# Tuning a nanobody against an ArsR-type protein

The target was a bacterial protein containing an ArsR-type helix-turn-helix domain, a fold common among transcriptional regulators.

Target sequence: MSDNKPTMNCDECPHDNCNRKVAKTEVSDDVLYDLAEVFKVFGDSTRIRIISALMDGEMCVYHLSEKLNMGQSAISHQLRILRSAGLVRPRKEGKESYYSLDDEHVEEIFGAGLAHVLHKGGMLDV

Starting nanobody (119 residues): QVQLQESGGGLVQAGGSLRLSCAASGTSIEIYSWGWYRQAPGKQREWVAGINVLGNTNYADFVKGRFTISRDNAKNTVFLQMNSLKPEDTAVYYCNRASARDNRPLGPWGKGTQVTVSS

Computed backbone of the complex, before any changes:
Amino acid sequence: MSDNKPTMNCDECPHDNCNRKVAKTEVSDDVLYDLAEVFKVFGDSTRIRIISALMDGEMCVYHLSEKLNMGQSAISHQLRILRSAGLVRPRKEGKESYYSLDDEHVEEIFGAGLAHVLHKGGMLDV
Amino acid sequence: QVQLQESGGGLVQAGGSLRLSCAASGTSIEIYSWGWYRQAPGKQREWVAGINVLGNTNYADFVKGRFTISRDNAKNTVFLQMNSLKPEDTAVYYCNRASARDNRPLGPWGKGTQVTVSS
């Protein structure tokens, strides 16, 4: 009675071959939920344009508004969403707030996604 | 394991040119920002030039129009074209992954490549 091994059966799966063995993950469901929320924030064309602009350095709301040809209130709204997700951070200098990418992981996620899109579009292979 | 091999250094007269190469293995260069750094004898390592994932470049003031950073994703190699070299450019040159935010080096260092500019 002491030789139990984990059962890998799919309890409610009607498909053949559901008995495939699956390694256990050390990442909790709560962390996976948070990861999904981060990607939802990335998955917006306006927010991607802001992240792209910030790759060149920090900017205030006015400069982002001019670079992206968007209203300042719209930029501020998007920056709040990005900040809440931990993708950008503010720096205050007097009355001005400047925004930059929060850390190098944001740069790396953007870079990998861009490379993937360019490879699928054939732009890097030709 | 990310490994970096700098090459292309050497002895050159003032006013001359050199092209440095940084061959990377164990990673794909196109997903990161990259920088060139240099260290002269008795001095701290200093940032020289950077290129971000968009391909946009920036430079330290002391190189002003003389150096050009570039990359070739197919060769997995970052380059530094150095023109109008001065004796003050004498240093060991290193490449590294860089933060686009502040040009801070992010990865391990290679052995570097020596650049010596005679007057």

The site was mostly helical. It combined a nonpolar patch (M55, F110, G111, A112, A115) with acidic residues (D56, E104, E107, E108), bordered by H119 and the strand residues R89, S100 and L101. Numbering ran sequentially along each chain, without an antibody numbering scheme.

Each variant was built on, and compared with, the best design at that point, called the parent sequence. All structures and binding effects came from computer models, not measurements.

## 1. L54M in CDR2

L54M was predicted to impair binding. The nanobody's L54 had rested against target M55 and F110, but the methionine variant could not be placed reliably. A compact, branched side chain may have suited this patch better than a flexible one. The swap was dropped.

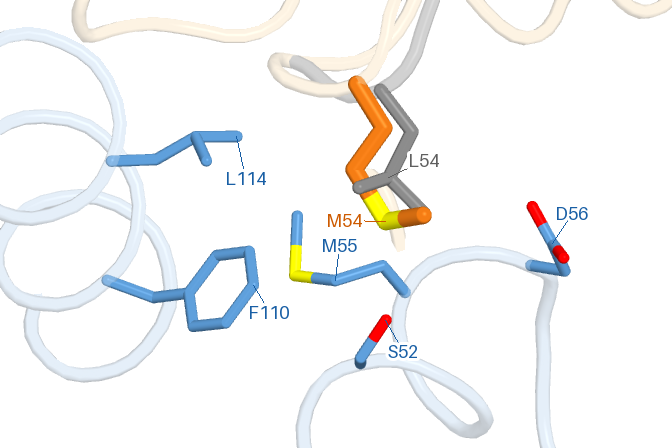
L54M near target M55, F110 and L114, with the old side chain gray, the new one orange and target residues blue. Dashes in these pictures mark polar contacts in a single prediction; the text goes by what most predictions agree on, which may be fewer bonds.

## 2. S33G in CDR1

Predicted affinity rose with S33G. Serine had only grazed target M55 and E107, and glycine made no lasting contact. However, the nanobody's A100 now packed against M55, so removing the side chain may have let CDR3 settle closer. G33 joined the parent sequence.

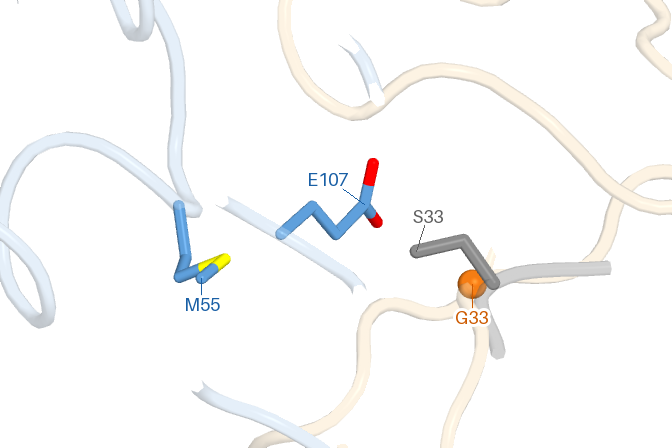
S33G beside target M55 and E107.

## 3. Y32D in CDR1

The calculation strongly disfavored Y32D. Tyrosine had lain against target E108, whereas aspartate left the binding arrangement uncertain. Placing a negative charge beside that glutamate probably caused repulsion. Y32 stayed.

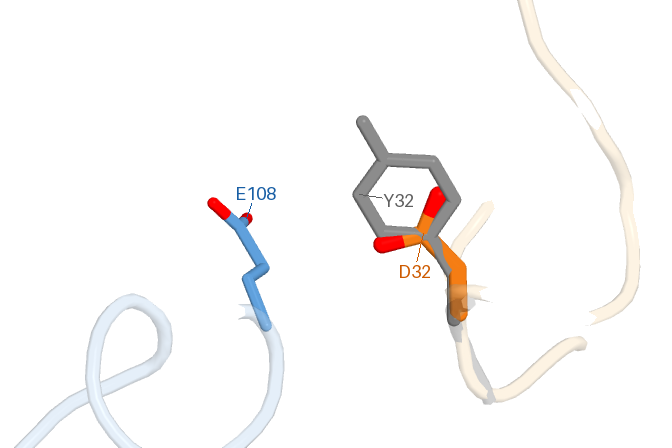
Y32D beside target E108, with the variant laid onto the parent's pose.

## 4. I31M in CDR1

With I31M, predicted affinity fell sharply. Isoleucine had covered target G111 and A112, small residues that allow a close approach to their helix. No dependable complex emerged with methionine, perhaps because its longer, unbranched chain fitted this shallow surface poorly. The parent sequence kept I31.

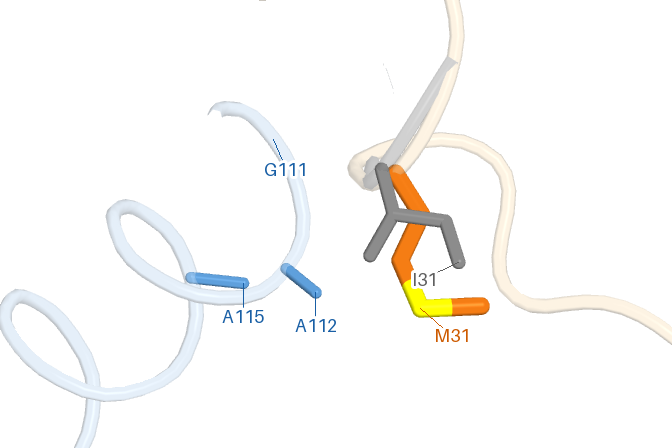
I31M near target G111, A112 and A115, overlaid on the parent's pose.

## 5. L106Y in CDR3

L106Y was predicted to improve binding. Both side chains packed against target E104, while the salt bridge from nanobody R97 to target E108 disappeared. These contacts did not explain the gain, although a broad ring with a polar tip plausibly suited the acidic surface. Y106 was carried forward.

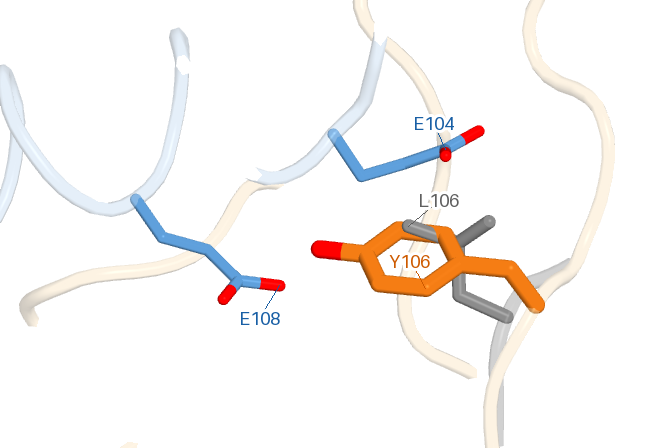
L106Y alongside target E104 and E108.

## 6. Y32S in CDR1

The calculation favored Y32S. Where tyrosine had leaned on target E108, serine formed a hydrogen bond to it. The nanobody's R97 also regained its salt bridge to E108, and Y106 now packed against that glutamate.

A small, neutral donor seemingly made room for these neighbors without the repulsion suspected for aspartate. S32 entered the parent sequence.

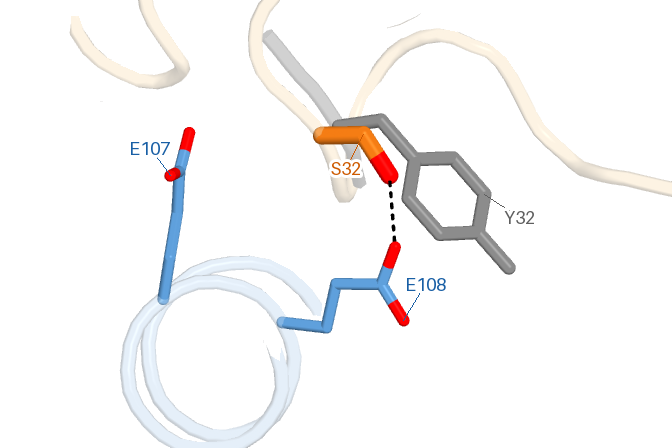
Y32S near target E107 and E108.

## 7. A100D and R104K in CDR3

Together, A100D and R104K were predicted to impair binding severely. The nanobody's A100 had touched target M55 and E107, hydrogen bonding to the latter through its backbone, while R104 had formed a salt bridge with target E104.

The variant could not be positioned with confidence. Aspartate may have repelled E107, or lysine may have replaced arginine poorly, but the effects could not be separated. Neither swap was kept.

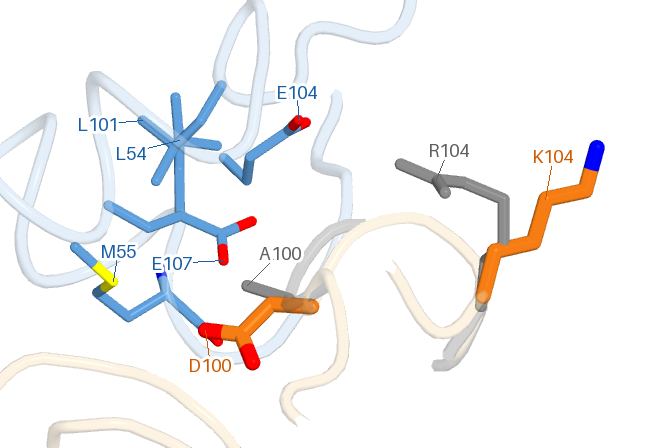
A100D and R104K near target M55, E104 and E107.

## 8. G33N in CDR1

G33N left predicted affinity about the same. Unlike glycine, asparagine hydrogen bonded to the backbone of target M55. Meanwhile, nanobody N52 and L54 lost their packing against M55, and V53 lost its contact with target G111. The gain and losses apparently canceled, and G33 remained.

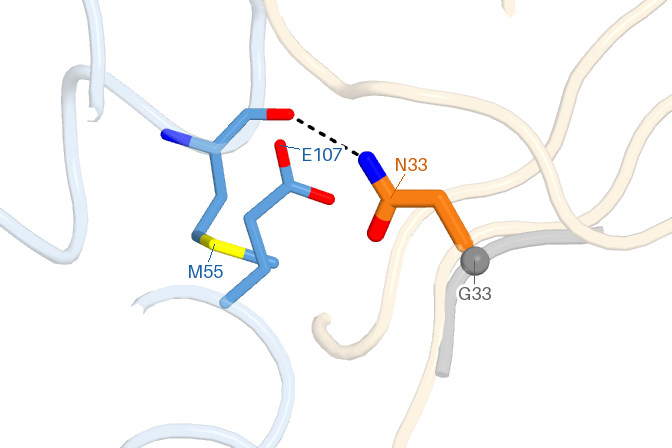
G33N next to target M55 and E107.

## 9. E30G in CDR1

Predicted affinity fell with E30G. Glutamate had lain across target A115 and hydrogen bonded to H119, while glycine merely brushed G111. The long polar side chain probably helped secure this edge of the interface, and E30 was retained.

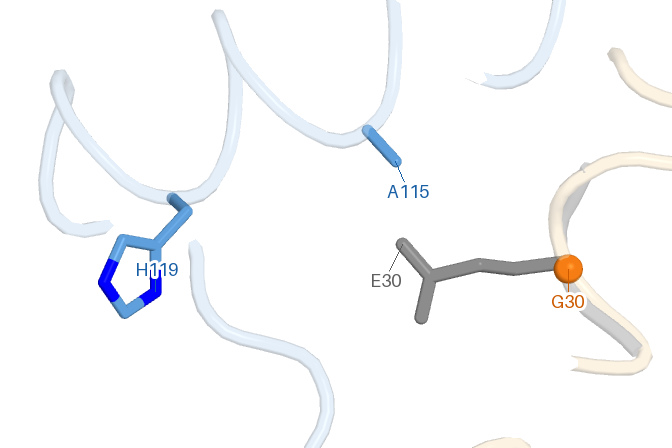
E30G near target A115 and H119.

## 10. N56H in CDR2 and S99F in CDR3

The pairing of N56H and S99F was favored by the calculation. Histidine preserved asparagine's hydrogen bond to target D56 and added packing against it. Serine had scarcely reached target E104 and E107, whereas phenylalanine lay against L101, D103 and E104.

The added surface contact may have outweighed the loss of packing between nanobody N52 and target M55, though neither swap could be credited alone. Both joined the parent sequence.

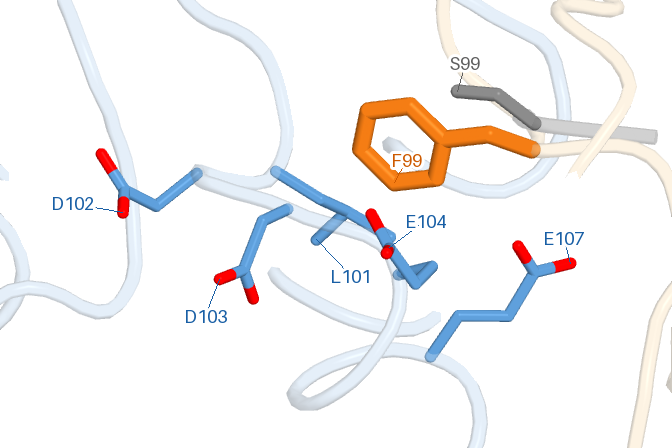
S99F beside target L101, D103 and E104.

## 11. R101D in CDR3

R101D brought a steep fall in predicted affinity. The nanobody's arginine had sat near the like-charged target R89, which might seem to invite an acidic replacement. Yet it had also packed against R89 and S100 and hydrogen bonded to the backbone of target L101 and D102.

With aspartate, the model found no convincing placement. Arginine's reach and hydrogen bond donors likely mattered more than the nearby positive charge. R101 stayed.

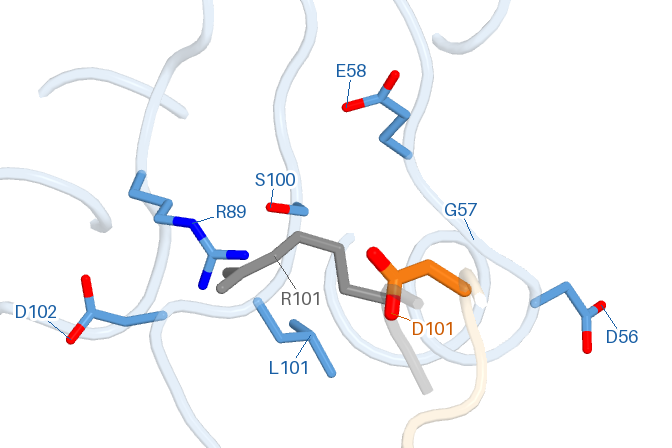
R101D among target R89, S100, L101 and D102.

## 12. R104P in CDR3

The calculation weighed heavily against R104P. Arginine's salt bridge to target E104 vanished, and proline found no stable partner. The nanobody also lost R97's bridge to E108, along with A100's packing on M55 and backbone bond to E107.

Nanobody V53 and F99 gained contacts with E107, but these apparently could not compensate. Proline may have reshaped the loop as well as removing a charge. The swap was discarded.

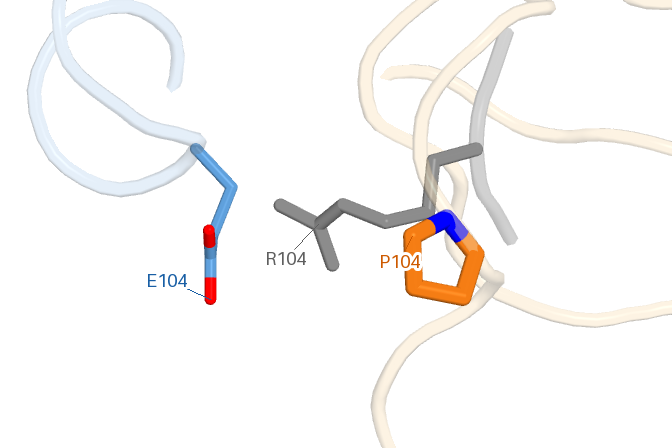
R104P opposite target E104.

## 13. I31L in CDR1 and A100P in CDR3

Combining I31L with A100P lowered predicted affinity greatly. Leucine retained isoleucine's contact with target A112 but lost G111. Proline packed against target M55 and E107 but, lacking a backbone NH, gave up alanine's hydrogen bond to E107.

Nanobody G33 and Y106 gained hydrogen bonds to E107, while S32's bond to E108, Y106's packing on E108 and V53's packing on G111 were lost. Either swap could have driven this rearrangement, and both were dropped.

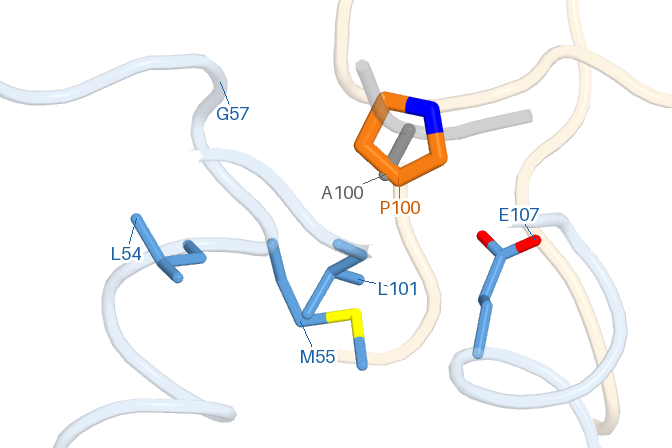
A100P near target M55 and E107.

## 14. A100K in CDR3

A100K was disfavored by the calculation. Lysine packed against target D56, giving up alanine's contact with M55 and backbone bond to E107, although nanobody F99 gained packing on E107. Even on this acidic surface, a close fit seemed to matter more here than positive charge. A100 was kept.

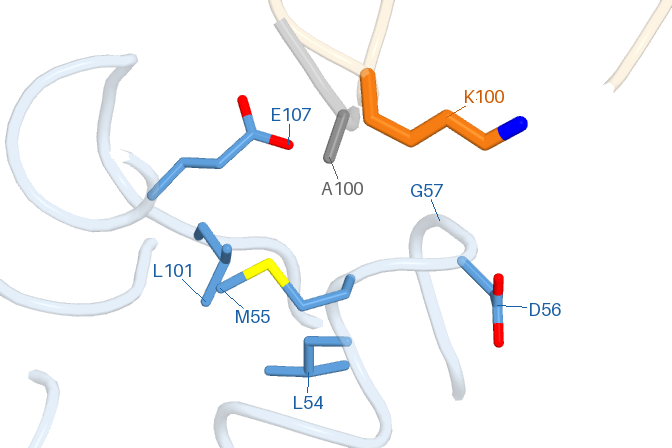
A100K near target M55, D56 and E107.

## 15. V53G in CDR2

Predicted affinity fell steeply with V53G. Valine had nestled against target M55, F110 and G111, while glycine made only glancing contact with M55, E107 and L114. A new backbone bond from nanobody G33 to E107 apparently could not replace that nonpolar packing. V53 stayed.

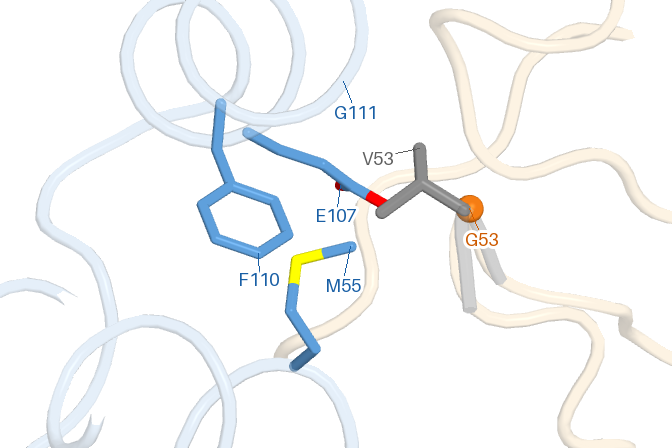
V53G beside target M55, F110 and G111.

## What the predictions favored

The best design was variant 10, carrying Y32S, S33G, N56H, S99F and L106Y. The calculation favored it far above the starting nanobody and modeled its interface with confidence.

Final sequence: QVQLQESGGGLVQAGGSLRLSCAASGTSIEISGWGWYRQAPGKQREWVAGINVLGHTNYADFVKGRFTISRDNAKNTVFLQMNSLKPEDTAVYYCNRAFARDNRPYGPWGKGTQVTVSS

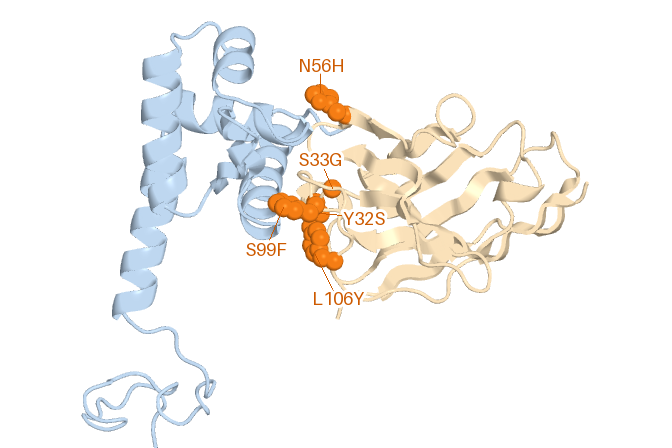
The final complex, with the target pale blue, the nanobody pale orange and side chains that differ from the start shown as orange spheres.

On the target's nonpolar patch, the predictions favored branched hydrophobic side chains: nanobody I31 over G111 and A112, and V53 and L54 against M55 and F110. At the edges, they favored long polar ones, with nanobody E30 reaching H119 and R101 reaching the backbone of target L101 and D102.

The target's acidic residues were best met by donors and positive charges: nanobody S32, R97 and Y106 at E108, R104 at E104, and N52 and H56 at D56. Aromatic F99 added packing, though it was only tried together with H56. Alanine suited nanobody position 100, where its backbone bonded to target E107, and glycine or asparagine served similarly at 33.

The predictions argued against methionine at nanobody positions 31 and 54, aspartate at 32 and 101, glycine at 30 and 53, lysine at 100 and proline at 104.